The binder covers a mostly helical surface on a ketopantoate reductase family protein from Actinomycetes. Methionines, tryptophans and other nonpolar side chains form a hydrophobic patch there, accompanied by charged and polar groups. The binder is a helical minibinder of 87 residues. All structures and binding outcomes described here come from computation, not from experiment.

Target sequence: MGPNQRHCSSVQTSCIPHSALANVTQDMWEKWVFMAAGGAVTVLLGGPVGEVVAAADGLGTIEAIIAEACAVAEGAGHPLWAAAVDRIRMTITQPGSPFTTSMYRDFATGRSTEVEPILGALLDEARVHGVDTPLLASAAVRLRVHEAALEMVR

Starting binder: MEELIEKIRELLERLKREYKNYKSKKEMVESLSKEDKEILMEFLVNFDIEEYIEFSKSLDMGEFFKDLMEVIFMYLIPKFLRKYEKQ

Predicted structure:
């Protein structure tokens, strides 16, 4: 028998101690913001992070995309703390980084992308809470136009 | 922790073998069992972004598995948060 661990079946919140639940929620928002921002950066700006950073105005645009995604988390009542924002920034503003996301890799190779679970869902949160997200929305629109084009060929 | 990593590896190997049975990554994610989702959620709860990146480098399983993990998490994270906040 293992330690006195709580079983967390089907991700039910009743399985998590109250103090651990707040940390888990923060971690999940950080991951969501990270995936959405990284996806938006690589898709909208058209390349791996290092190439975007090397382009004039690239770094500033990445920072603006991060700020939009963080604002959604804040609007939803879960502002990311500075260390979480720093972790995201370090990953997607690193000079020379080959970092890309699955949305970018699918988009770049003409495959169907999973725009709605990450970007679409985050944009829904933004709408509910009155948060302006023009850069995130632009990335999502680019992927949705791509998806529509793929469905016409099928 | 090492047991969890091995469970994730075994899950991903199974999904790689079954990949051709699905019309899309969405269909594959929708077919995940309750037990599969519990393993994936345990991983999400226990690994931060830096640990995830290091784990993905260690997989030596190629970009398919990185893409698959990202897709799975894209579906699970918003569902977890939405369910949690609607109590």
């Amino acid at each position: 028998m293992g330690p006195n661990q709580r079983h967390c079946s089907s991700v039910q919140t009743s399985c998590i101690p109250h103090s651990a639940l707040a940390n888990v929620t923060q971690d999940m928002w950080e991951k969501w913001v990270f995936m959405a921002a990284g996806g938006a950066v690589t898709v909208l700006l058209g390349g791996p992070v290092g190439e975007v950073v090397a382009a004039a105005d690239g770094l500033g645009t990445i920072e603006a995309i991060i700020a939009e995604a963080c604002a959604v988390a804040e609007g939803a009542g879960h502002p990311l703390w500075a260390a979480a924002v720093d972790r995201i920034r370090m990953t997607i503003t690193q000079p020379g980084s080959p970092f890309t996301t699955s949305m970018y890799r699918d988009f770049a190779t003409g495959r169907s992308t999973e725009v709605e679970p990450i970007l679409g869902a985050l944009l829904d949160e933004a709408r509910v809470h009155g948060v302006d997200t023009p850069l995130l929305a632009s990335a999502a629109v680019r992927l949705r136009v791509h998806e529509a084009a793929l469905e016409m060929v099928r | 922790m090492e047991e969890l990593i091995e469970k994730i590896r075994e899950l991903l190997e199974r999904l790689k073998r079954e990949y051709k049975n699905y019309k899309s990554k969405k269909e594959m994610v929708e077919s995940l069992s309750k037990e599969d989702k519990e393993i994936l959620m345990e991983f999400l709860v226990n690994f931060d972004i830096e640990e995830y990146i290091e784990f993905s480098k260690s997989l030596d399983m190629g970009e398919f598995f990185k893409d698959l993990m990202e897709v799975i998490f894209m579906y699970l994270i918003p569902k977890f948060l939405r369910k949690y906040e609607k109590q």

The binder's fifth helix makes much of the contact, running from target S102 and R105 across M35, W32 and M28. Its third and fourth helices meet target V24, K31, F34 and R87. Each trial is compared with the baseline, the best design so far.

The first trial makes two swaps in helix 5, E70R and L81R. Binder E70 hydrogen-bonds to target S102 and forms a salt bridge with R105, while L81 rests against target T25, M28, W29 and W32. Predicted affinity decreases sharply, and no reliable bound arrangement emerges. Either arginine could be responsible: one puts a positive charge beside another, and the other brings charge into a hydrophobic patch.

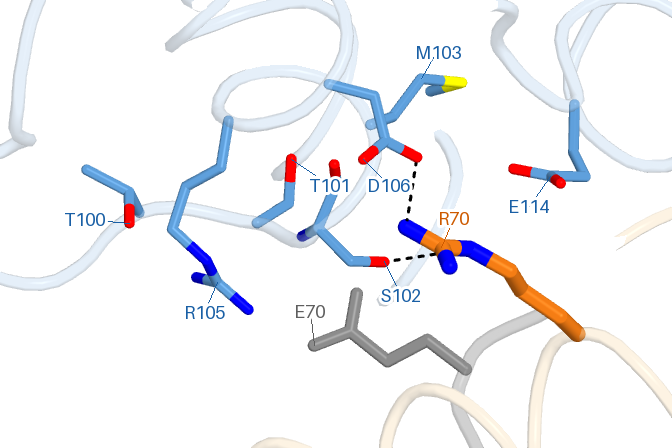
E70R near target S102, R105 and D106, with the old side chain gray, the new one orange and target residues blue. Throughout, dashed lines are the polar contacts of just the one model drawn; the text counts only contacts that most of the models share.

Next comes I53Q in helix 4, where the isoleucine only grazes target F34 and T91. Predicted affinity is essentially unchanged, so the baseline stays. The glutamine brushes the same residues and target F99, suggesting that this lightly engaged position tolerates a polar group.

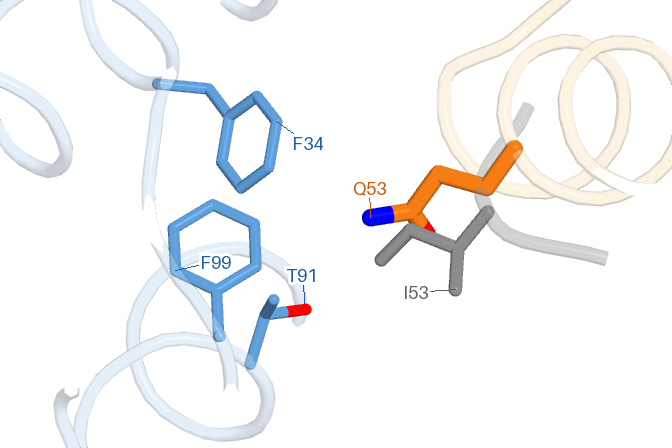
I53Q beside target F34, T91 and F99.

The third trial pairs I77Q with E85D. In helix 5, I77 lies against target M28 and W32; in the following loop, E85 hydrogen-bonds to target H78 and sits near the like-charged E125. The result is a much poorer predicted binder that cannot be placed with confidence. A polar amide probably suits the hydrophobic patch badly, although the shorter acid may also contribute.

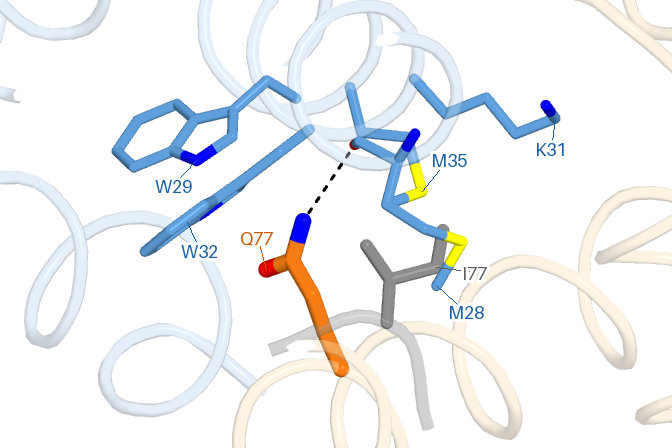
I77Q among target M28, W32 and M35.

I77F changes only that isoleucine, the one against target M28 and W32. Predicted affinity decreases greatly, again without a dependable model of the complex. Phenylalanine is hydrophobic too, so the likely problem is shape: its large, rigid ring may not fit here.

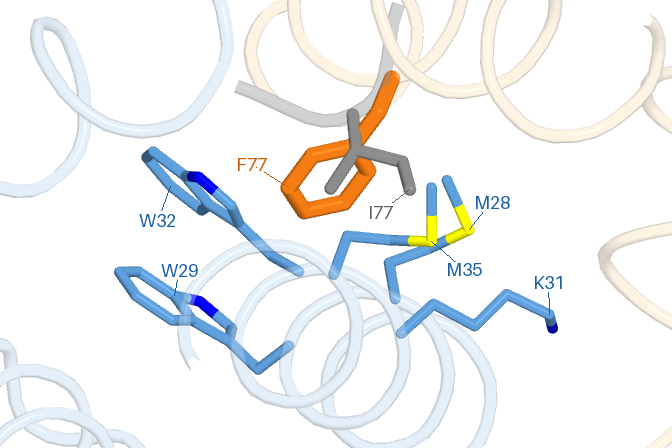
I77F with target M28, K31 and W32.

In helix 4, I49P replaces an isoleucine that touches target E30 and F34. This is a far poorer predicted binder, and its position on the target is uncertain. Proline has less reach and restricts the backbone, so it may cost both packing and local geometry.

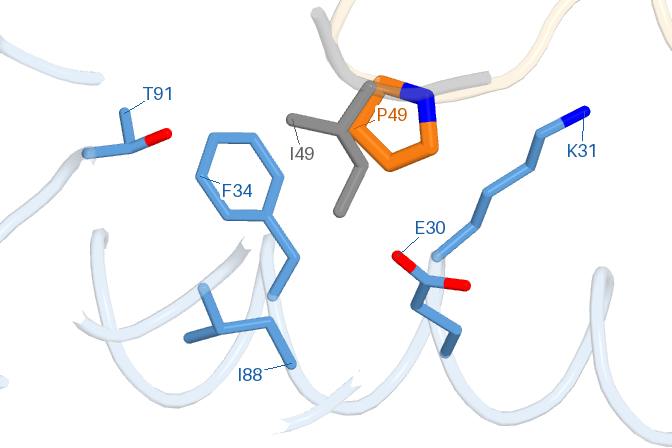
I49P near target E30, K31 and F34.

The sixth trial combines K34W and F47I. Binder K34, in helix 3, makes only glancing contact with target S10, and the loop residue F47 hydrogen-bonds through its backbone to target K31. A large decrease in predicted affinity follows, leaving the starting design as the baseline. With no trustworthy complex to inspect, the contacts cannot explain the loss or assign it to either swap.

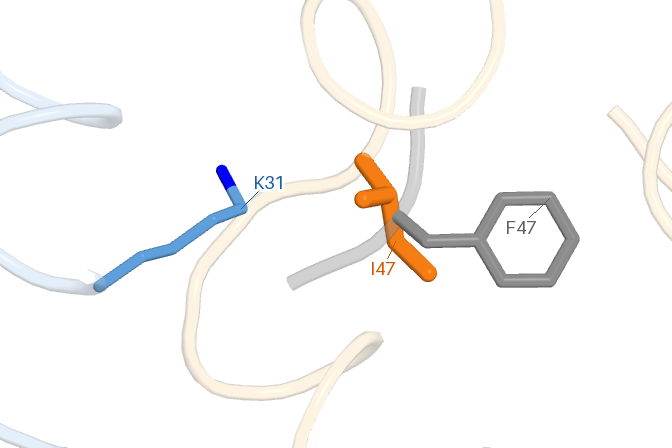
F47I beside target K31.

E50D shortens a helix 4 glutamate that leans on target R87. Predicted affinity increases, and D50 joins the baseline. The aspartate keeps that contact and adds a salt bridge to R87. Nearby, binder Y52 now packs against target K31 and F34, and binder I53 against F34. The shorter acid may pair with the arginine in a way that seats the helix more closely.

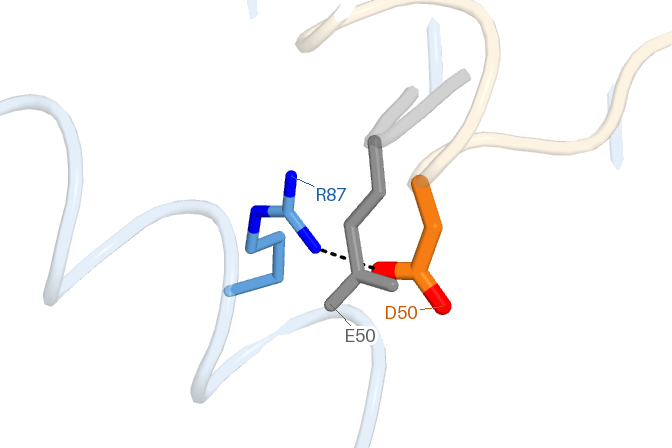
E50D at target R87, with the old binder laid onto the new pose.

M74G and Y75E alter neighbors in helix 5. M74 contacts target M35 and I118, while Y75 lies against target E114 and P117 and hydrogen-bonds to E114. Together the swaps give a poorer predicted binder. Both new residues make only faint contact, and the binder shifts: its F73 gains target M35, but I49 and Y52 lose packing around target K31. Removing the methionine side chain and placing an acid near target E114 are both plausible causes.

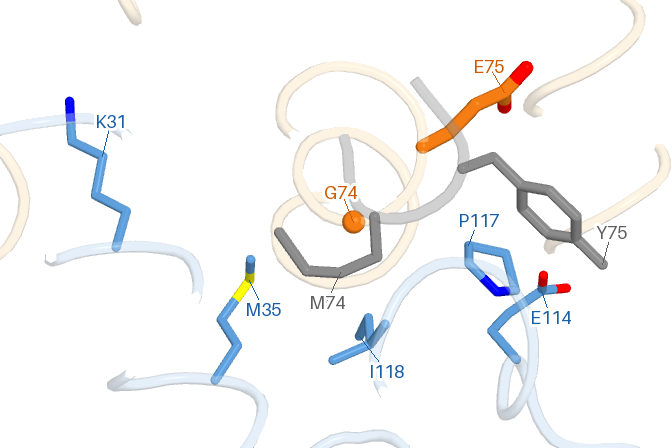
M74G and Y75E with target M35, E114, P117 and I118.

The ninth trial joins V45I to E70P. V45, in helix 3, touches target V24, and E70 makes its polar bonds to target S102 and R105. Predicted affinity decreases steeply. I45 reaches target I16 and M28 as well as V24, but P70 merely skims target M35 and S102, and binder Y52 and I53 lose their recently gained packing. The missing glutamate bonds and a proline within a helix seem the likelier cause, though the swaps are not separated.

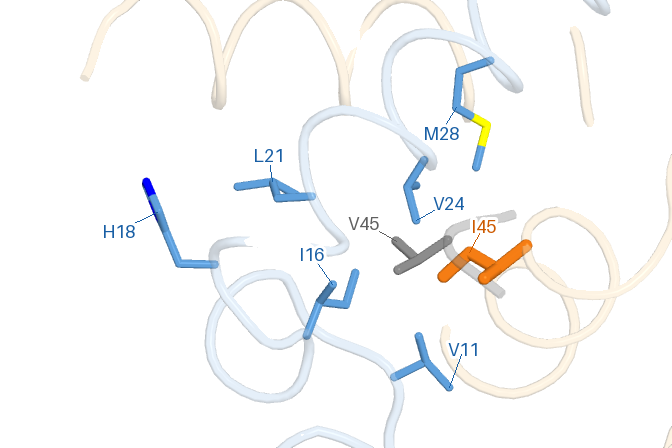
V45I among target I16, V24 and M28.

P78Q replaces a helix 5 proline that sits against target W32 and A121. The design is a better predicted binder and becomes the baseline. Q78 retains the W32 contact; binder F80 takes over target T25 from L81, and binder E85 gains target W29. Glutamine restores the backbone NH that proline lacks, which may let the end of the helix settle more favorably.

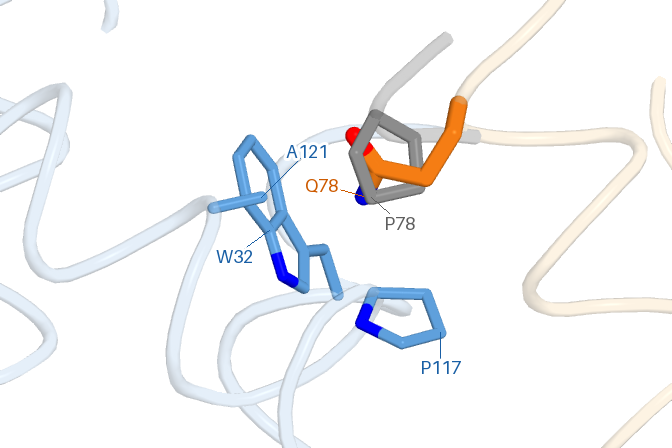
P78Q beside target W32, P117 and A121.

V45F enlarges a valine that now touches target I16 and V24. Predicted affinity holds about level, and the valine stays. The ring contacts target V24 and M28, while binder L44 loses its backbone hydrogen bond to target K31. The gains and losses may simply cancel.

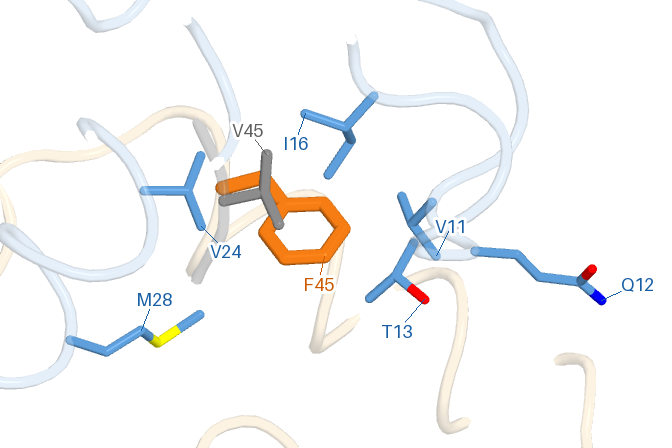
V45F with target I16, V24 and M28.

One position earlier, L44F replaces a leucine that packs against target M28 and K31 and makes that backbone bond. Here predicted affinity decreases. F44 keeps the same contacts, but others rearrange: binder V45 loses target I16 and binder I49 loses target F34 and A84, although binder I53 and S56 gain packing. The extra bulk may disturb how the neighboring residues sit.

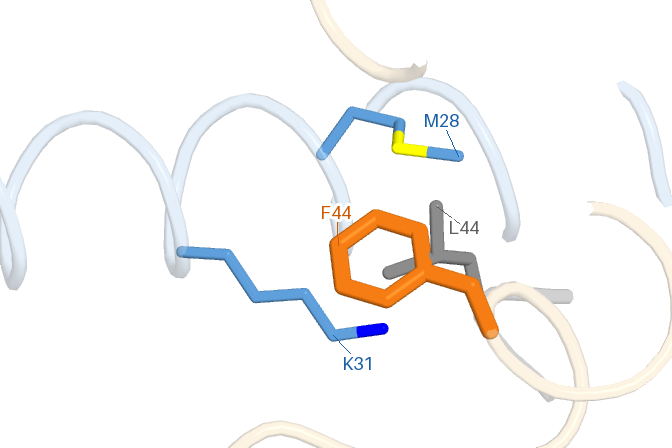
L44F against target M28 and K31.

I77V trims one carbon from an isoleucine that, in this baseline, touches target M28 and K31. The swap yields a poorer predicted binder. V77 holds only M28; binder M74 picks up target K31, and binder V45 loses target I16. Taken with I77F, this suggests a space closely matched to isoleucine.

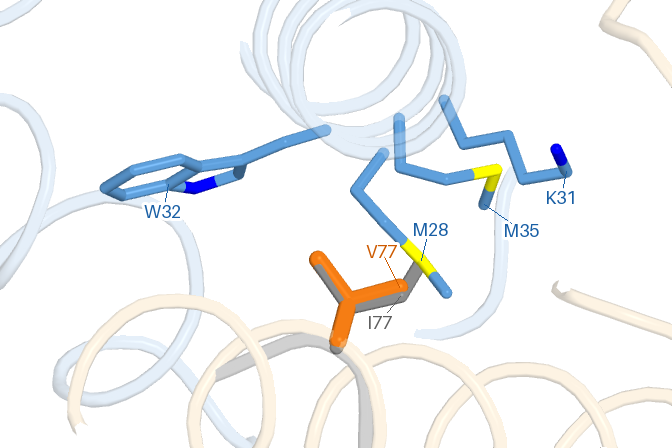
I77V among target M28, K31, W32 and M35.

D48T changes the loop before helix 4, where the aspartate lightly touches target D27 and K31. Predicted affinity decreases markedly. T48 grazes only K31, and binder V45, I49 and Y52 each lose some packing. The aspartate's slight contacts hardly explain so large an effect; it may stabilize the start of the helix or attract the target lysine.

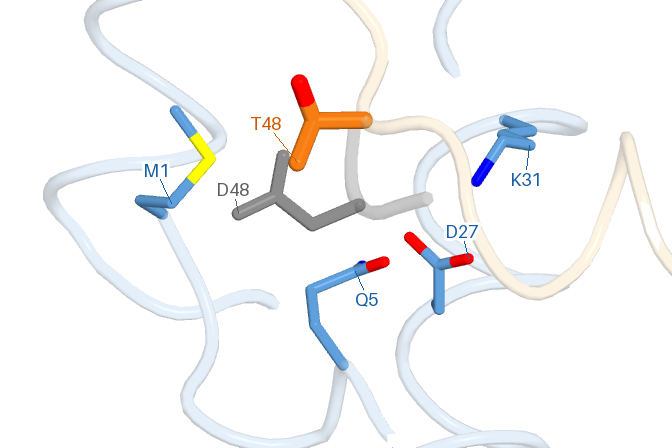
D48T near target D27 and K31.

F47S and I49L flank that aspartate. F47 still bonds through its backbone to target K31, and I49 contacts target E30, K31, F34 and A84. Predicted affinity increases, and both swaps are kept. S47 preserves the backbone bond, while L49 keeps the isoleucine's partners and adds target I88. Elsewhere, binder Y75 loses its contacts with target E114 and P117. Leucine may fit this surface better, but the serine could also account for the gain.

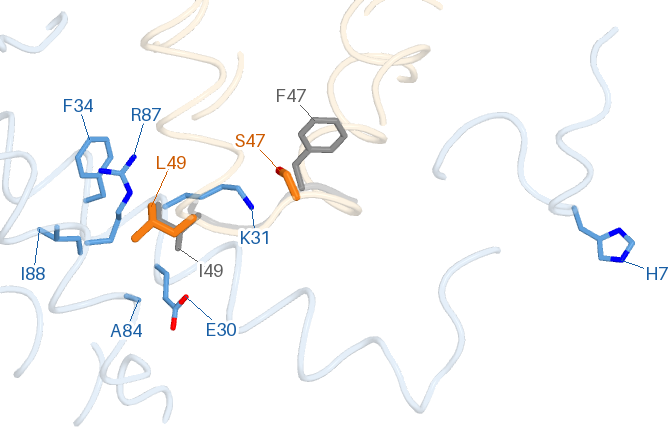
I49L and F47S with target E30, K31, F34, A84 and I88.

The best design overall carries F47S, I49L, E50D and P78Q. It is a far better predicted binder than the start, with a confidently modelled interface.

Final binder: MEELIEKIRELLERLKREYKNYKSKKEMVESLSKEDKEILMEFLVNSDLDEYIEFSKSLDMGEFFKDLMEVIFMYLIQKFLRKYEKQ

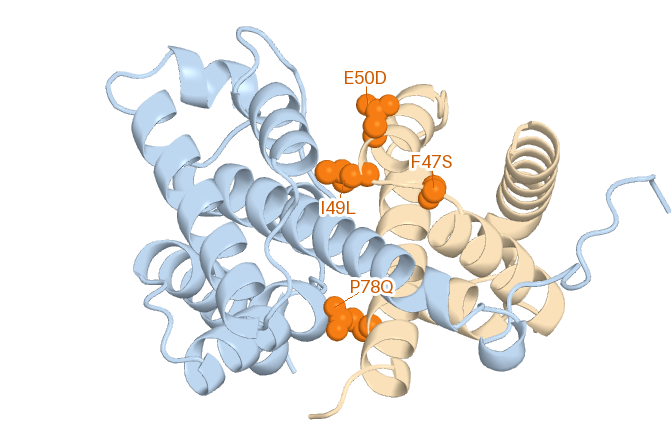
The final complex, with the target pale blue, the binder pale orange and side chains that differ from the start as orange spheres.

For this target, the predictions favor closely fitted nonpolar side chains at binder L44, M74, I77 and L81, covering the region around target M28, W32 and M35, with binder F80 extending the cover. Position 49 suits an aliphatic residue against target F34, with leucine favored when accompanied by S47. Positions 45 and 53 appear more forgiving.

Around that patch, the models favor acids facing the target's arginines: binder D50 at R87, D67 at R105 and R111, and E70 at R105, where it also bonds to target S102. They also favor keeping binder D48, the backbone bonds from positions 44 and 47 to target K31, and glutamine over proline at 78. The changes to avoid are phenylalanine at 44 or 77, valine at 77, threonine at 48 and proline at 49. Paired swaps also argue, less directly, against replacing E70, stripping the side chain from M74, or bringing polar or charged groups to positions 77 and 81.